Student: The target is glutamate 5-kinase from Bacillaceae, possibly just one domain of it: MKRQRVVVKIGSSSLTDPKGGLCRDKLHGHVEAIAYLKQLGHDVILITSGAVAAGFGPLGYPARPTTISGKQAAAAVGQSLLMQAYSSAFAQFGFTAAQLLLTRSDFYSRERFRNLFATMTTLLEHGAIPIINENGSVSVEELTPSSTVL

The starting design is this minibinder: MRKVVQEIDISIYDNDGNKIYVGKMTIYDDGEVDMVVYDLDGDVVSEKTADDLKSALKYLLKTFPPFHIVLEFN

A model of the two together, with the target as the first chain:
Amino acid sequence: MKRQRVVVKIGSSSLTDPKGGLCRDKLHGHVEAIAYLKQLGHDVILITSGAVAAGFGPLGYPARPTTISGKQAAAAVGQSLLMQAYSSAFAQFGFTAAQLLLTRSDFYSRERFRNLFATMTTLLEHGAIPIINENGSVSVEELTPSSTVL
Amino acid sequence: MRKVVQEIDISIYDNDGNKIYVGKMTIYDDGEVDMVVYDLDGDVVSEKTADDLKSALKYLLKTFPPFHIVLEFN
């Protein structure tokens, strides 16, 4: 079987319980599938959502916030909790998760894009799993369909 | 009657960087996975049922040439 590069994109509905909070059982199931791809010898890049879902409860919201500032505050709280959940789950399978914080400026110049690509390549060569947050504030990826994969 | 618990969209990136939708996996509560592959016109060209997600993923990655595959868990 030839080594492939697989991008796994996890939508928020695939990570949430009926109350809209982060569902750790669903997260673990996705990590198990990704770990299987890694065990087959493939490279995996993970694009995830769920920061708002992970963060609104600890911030004291009874449900997902409806305002922009509420969502951004919940995402700020939830981002670290979400990455902790992924890192802990991947570690159970012997894999290292690596958070990549992408901004719109990373795609504006050939130099910045080249550096991002080199960083991604280095992580994959060391057997790590790069994790990119699907953040609404960095929605440029939806307008440039190939940039996140390359 | 089986209940759908997860759907996974399958896309690839061509040499020009265009994202092309090529299929779907549907996971049921009994663990079985239905796979469907489409052509460029959207017509079904292959269907398969796997016993579980691991079997479906193994088949999928054997079926497609080495290139960028995108799995979207919805």

How does it sit?

Tutor: The binder's final strand runs along a target strand, with I69, L71 and F73 making backbone hydrogen bonds to target R5, V7, K9 and G11. The binder's helix lays K54, L57 and L61 against target Y36, L37 and H42, and the loop between helix and strand passes target K2 and Q4. Nothing here is measured in a lab: the structures are predicted, and each effect is judged by computation.

Student: What does F73D do?

Tutor: It ranks far lower than the starting design. The binder's phenylalanine rests against target V8, I10 and H30, while with aspartate the complex has no reliable predicted arrangement. A short, charged group is probably a poor substitute for a ring on this largely nonpolar patch.

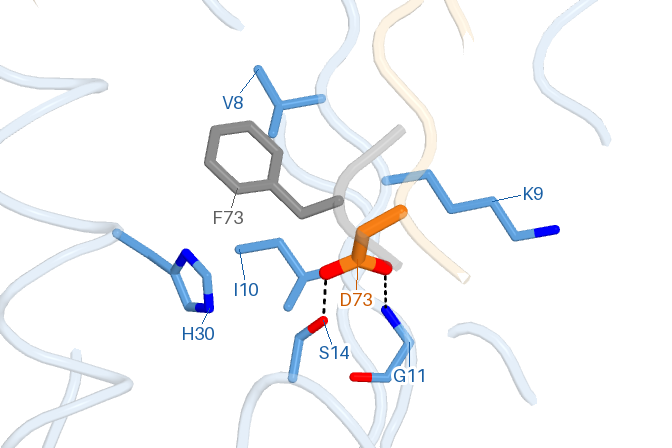
F73D near target V8, I10 and H30, with the old side chain in gray, the new one in orange and target residues in blue. Dashes in these pictures mark polar contacts in a single prediction; the description keeps to bonds found in a majority of the models.

Student: And L71N, on the same strand?

Tutor: That also scores far below the start. The leucine covers target V6 while its backbone pairs with V7 and K9. With asparagine, no convincing placement emerges, which suggests that a polar amide cannot replace that hydrophobic contact.

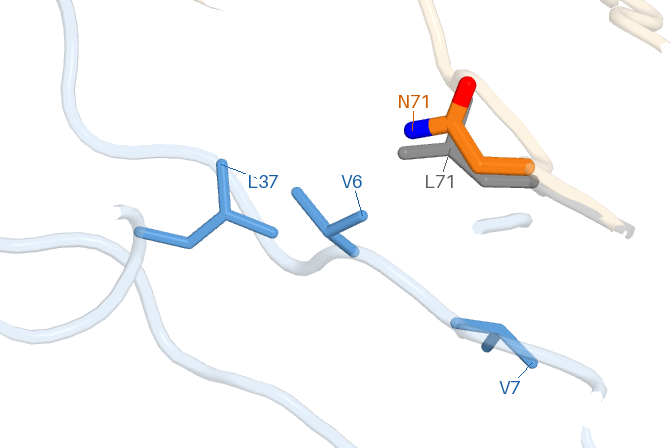
L71N beside target V6, V7 and L37.

Student: What about P65T in the loop?

Tutor: It ranks about level, so the starting design stays. Proline only grazes target Q4, and threonine grazes K2 and Q4. The backbone bond to Q4 passes from binder L61 and F64 to F67, so the loop seems able to rearrange at little cost.

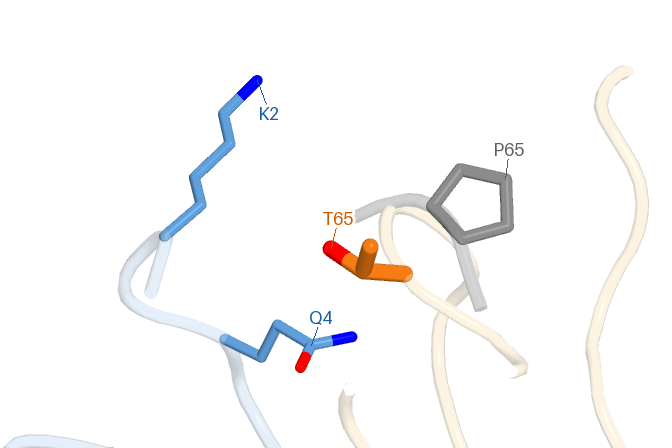
P65T with target K2 and Q4.

Student: How does the binder's Q6Y fare?

Tutor: It underperforms in silico. Tyrosine leans on target H30 but gives up glutamine's hydrogen bond to target S14. Binder N74, F64 and I69 also lose backbone bonds, to S14, Q4 and R5 respectively. Some new packing appears elsewhere, apparently too little to compensate.

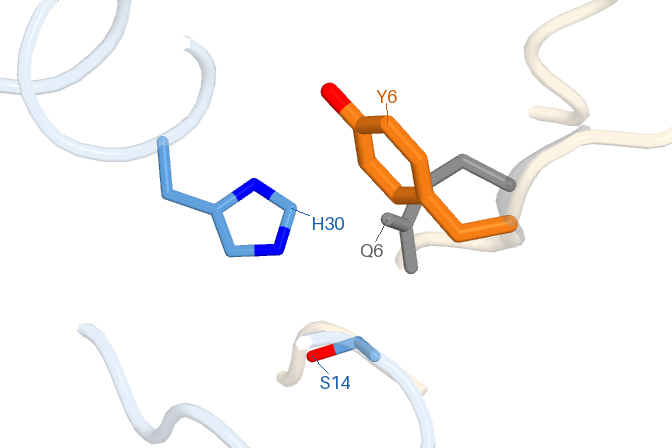
Q6Y with target S14 and H30.

Student: What happens with L71D?

Tutor: It comes out far behind in the prediction. As with asparagine, leucine's contact with target V6 gives way to a complex with no trustworthy placement. Burying a charge among nonpolar side chains is generally costly, a likely reason here.

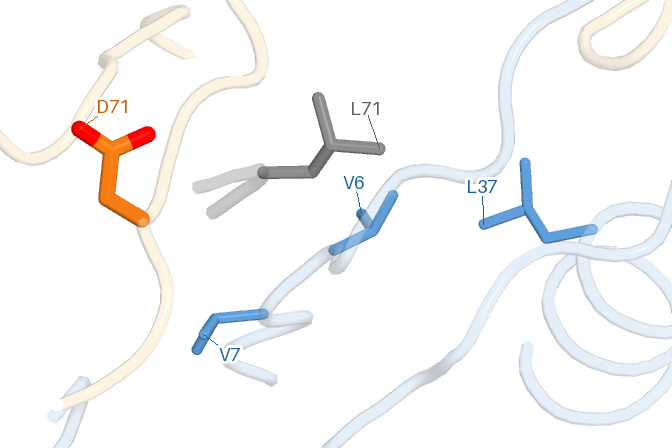
L71D laid onto the earlier design's pose, beside target V6, V7 and L37.

Student: And F67Y?

Tutor: It outperforms the start in silico and becomes the best design so far. Either ring only brushes the target around Q4. Elsewhere, binder Y13 settles against target T144, and I69 loses its backbone bond to R5. These contacts offer no clear explanation for the gain.

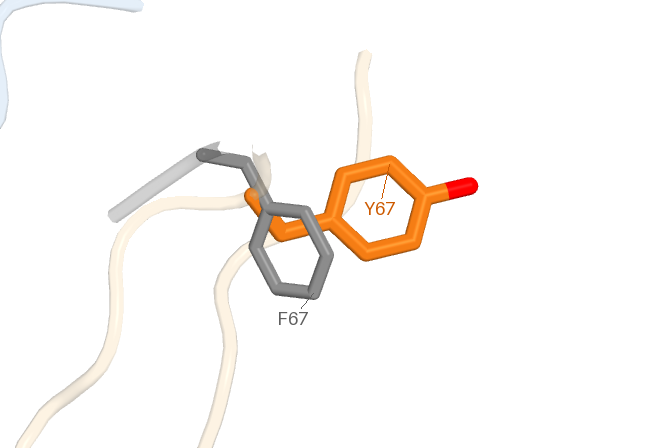
F67Y, with no target residue close enough to be drawn.

Student: What if K54I and H68Y are added together?

Tutor: The pair ranks far lower than the best design so far. Isoleucine still touches target Y36 but lacks lysine's salt bridge to E32, and binder L57 loses contact with target L37. Tyrosine at 68 keeps histidine's contact with target P145 and adds R5. The helix may sit less well, but this step cannot separate the two changes.

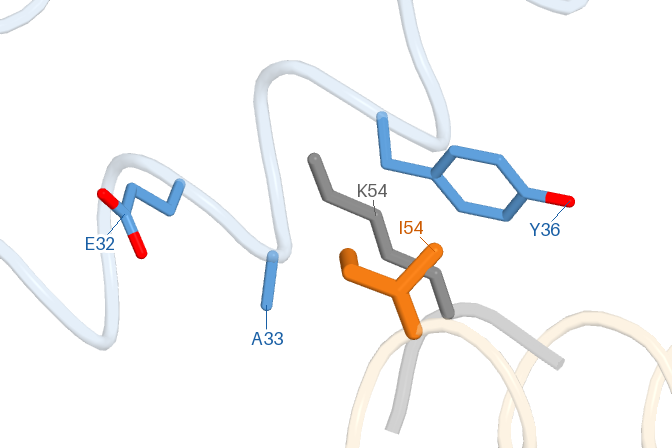
K54I with target E32, A33 and Y36.

Student: How about Y13D with K62I?

Tutor: Together they score below the best design so far. The binder's tyrosine lies against target V140 and T144, whereas aspartate only skims T144 and S146. Position 62 meets target M1 with either side chain. The visible difference is at 13, though either change could be responsible.

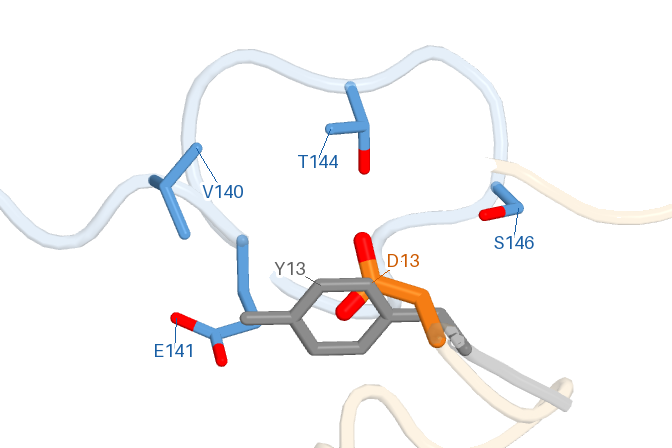
Y13D with target V140, E141, T144 and S146.

Student: What does V70I do?

Tutor: The ranking hardly moves, and valine stays. Isoleucine keeps the contact with target V7 and loses that with V140, while binder I69 regains its backbone bond to R5. Both side chains are branched, hydrophobic and comfortable in strands, which may explain the tolerance.

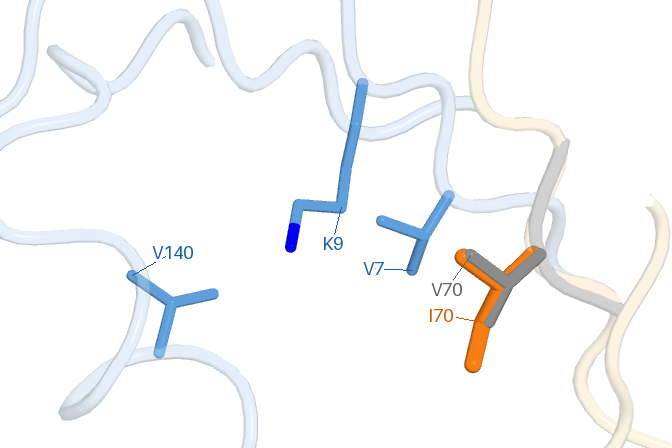
V70I with target V7, K9 and V140.

Student: And Y13V with F73Y?

Tutor: This pair comes out ahead in the prediction, and both changes join F67Y in the best design so far. Tyrosine at 73 keeps the ring against target V8, I10 and H30 and the backbone pairing with K9 and G11, though not the bond to S14. Valine at 13 leaves target V140 and T144 and finds no lasting partner, while binder I69 pairs with R5 again. Neither change can be credited alone, but a ring at 13 appears dispensable.

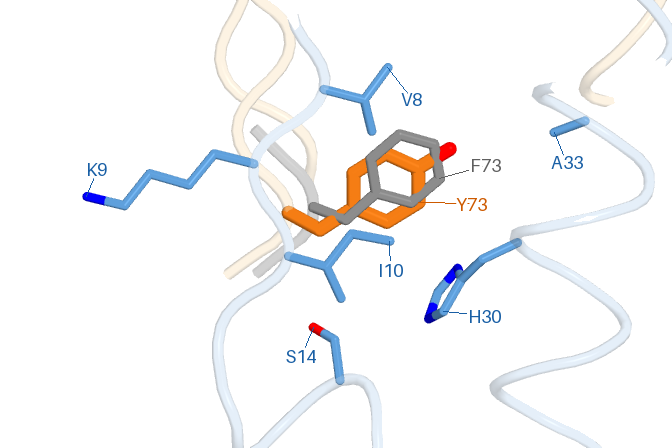
F73Y with target V8, K9, I10, S14, H30 and A33.

Student: What about L71A?

Tutor: It underperforms the best design so far by a wide margin. The backbone bonds to target V7 and K9 survive, but alanine no longer reaches V6, although binder I69 now does. Taken with asparagine and aspartate, this suggests that position 71 needs bulk as well as nonpolar character.

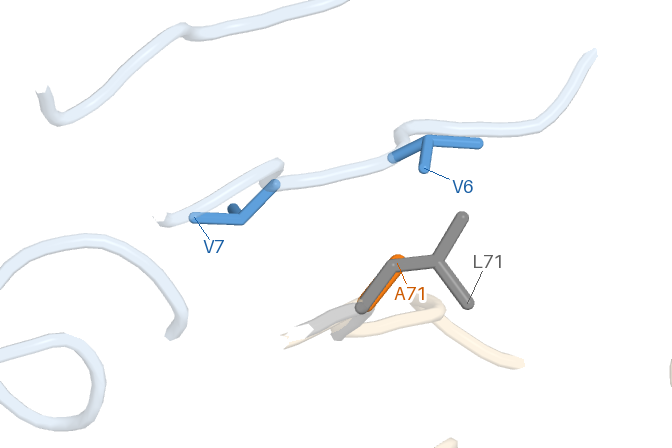
L71A beside target V6 and V7.

Student: How does L61Q in the helix do?

Tutor: It ranks far lower. Leucine nestles against target Q4, V6 and H42. Glutamine stays on H42 and even hydrogen-bonds to it, but loses Q4 and V6. The new polar bond seems a poor trade for hydrophobic packing.

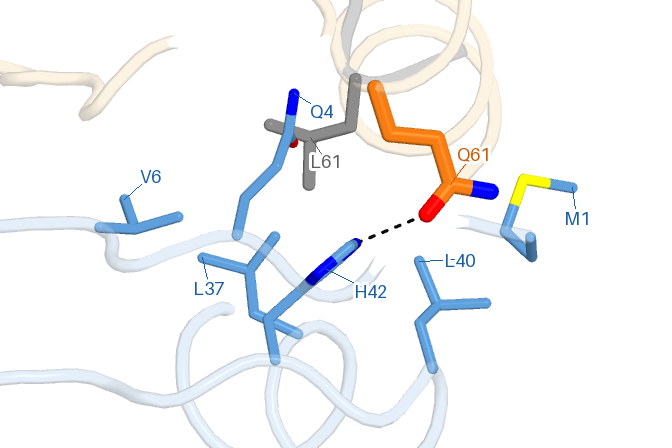
L61Q among target M1, Q4, V6, L37, L40 and H42.

Student: And P66G?

Tutor: It scores above the best design so far and is carried forward. At this stage proline's backbone bonds to target Q4. Glycine only brushes K2 and Q4, and binder Y67 takes over the bond. Glycine's flexibility may let the loop settle more comfortably.

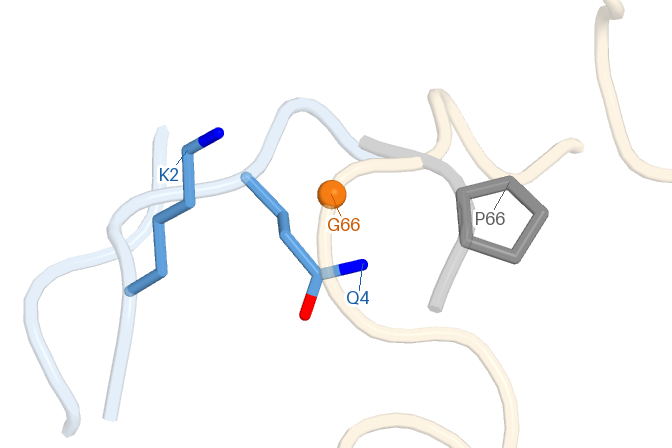
P66G with target K2 and Q4, the old binder laid onto the new pose.

Student: What does K54N do?

Tutor: It comes out about even, so lysine stays. Asparagine keeps the contact with target Y36 and loses the salt bridge to E32, while binder L53 gains contact with target A33. The bridge therefore looks optional, and its loss alone is unlikely to explain the large drop for K54I with H68Y.

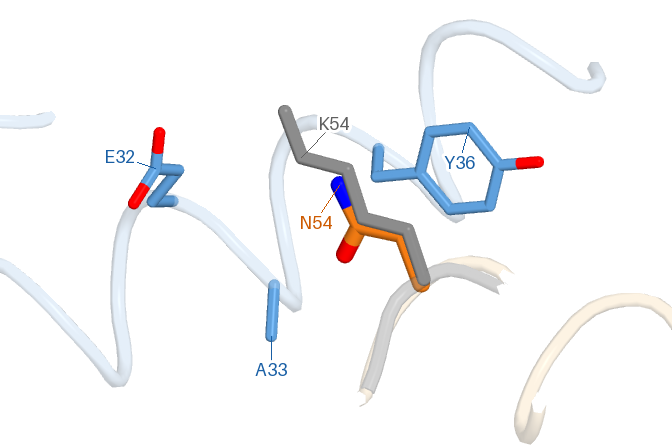
K54N with target E32, A33 and Y36.

Student: What about G66I?

Tutor: It falls behind in the prediction, and glycine stays. Like glycine, isoleucine makes only glancing contact with target Q4, but binder Y67 loses its backbone bond there. Isoleucine and proline both restrict the backbone more than glycine does, which fits the idea that this spot benefits from freedom.

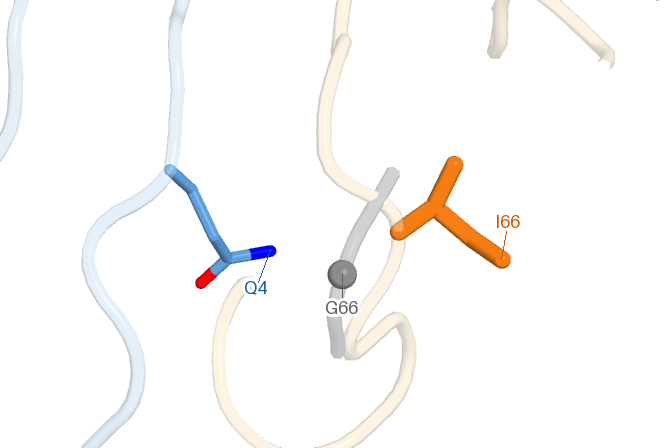
G66I with target Q4, the old binder laid onto the new pose.

Student: And P65E with I69V?

Tutor: They rank about the same as the best design so far and are not kept. Glutamate rests on target K2, where proline only skims Q4. Valine retains the backbone pairing with R5 and V7 but loses isoleucine's contact with V6. Binder N15 also gains bonds to target S146 and T148, while K62 leaves M1. Gains and losses may cancel.

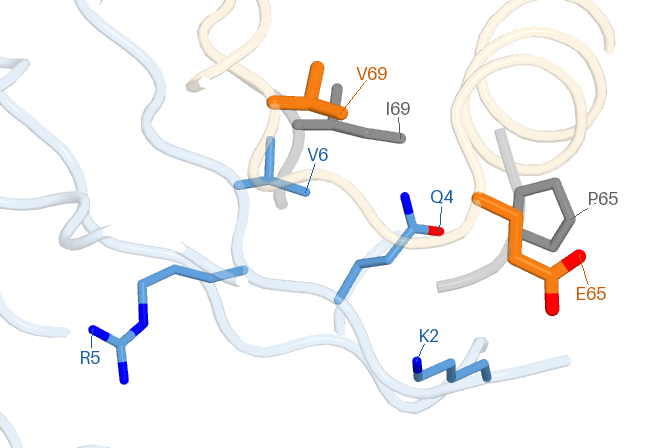
I69V and P65E with target K2, Q4, R5 and V6.

Student: How does G17Q fare?

Tutor: It scores about level, so glycine stays. The binder's glycine has no consistent target contact, and glutamine only grazes target T144, T148 and V149, probably too lightly to matter.

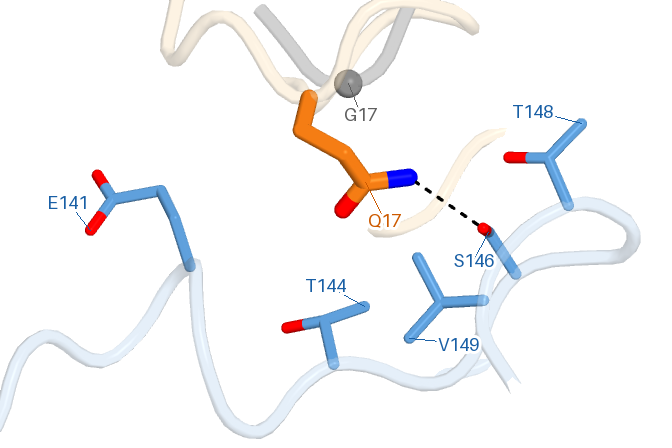
G17Q with target E141, T144, S146, T148 and V149.

Student: Which design is best overall?

Tutor: The one carrying Y13V, P66G, F67Y and F73Y. It ranks far higher than the start, and its interface is predicted with confidence: MRKVVQEIDISIVDNDGNKIYVGKMTIYDDGEVDMVVYDLDGDVVSEKTADDLKSALKYLLKTFPGYHIVLEYN

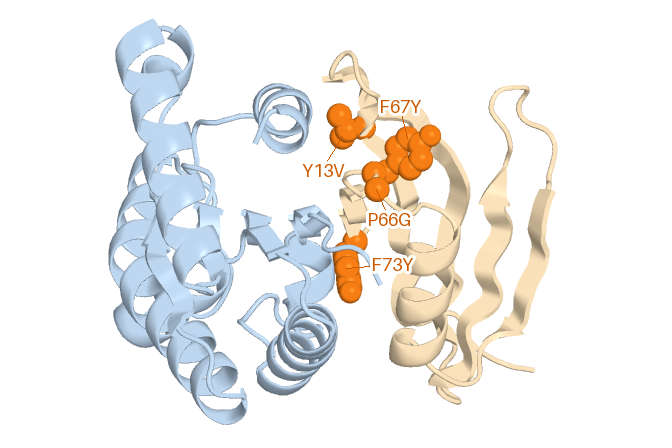
The whole final complex, with the target pale blue, the binder pale orange and side chains that differ from the start as orange spheres.

Student: So what does this target want from a binder?

Tutor: The predictions favor a strand whose backbone pairs with target R5, V7, K9 and G11 through binder positions 69, 71 and 73, backed by hydrophobic packing. They favor leucine at 71 against target V6, an aromatic ring at 73 against V8, I10 and H30, and leucine at 61 beside H42. Glutamine at binder position 6, bonding to target S14, is preferred to tyrosine. In the loop passing target Q4, they favor flexible glycine at 66 and, for unclear reasons, tyrosine at 67.

Binder positions 17, 65 and 70 tolerate the changes tried, and 54 accepts asparagine. The changes to avoid are a polar or very small side chain at 71, aspartate at 73, glutamine at 61 and a stiffer residue at 66. In these predictions, neither an intact backbone pairing nor an extra hydrogen bond makes up for lost packing at the heart of the interface.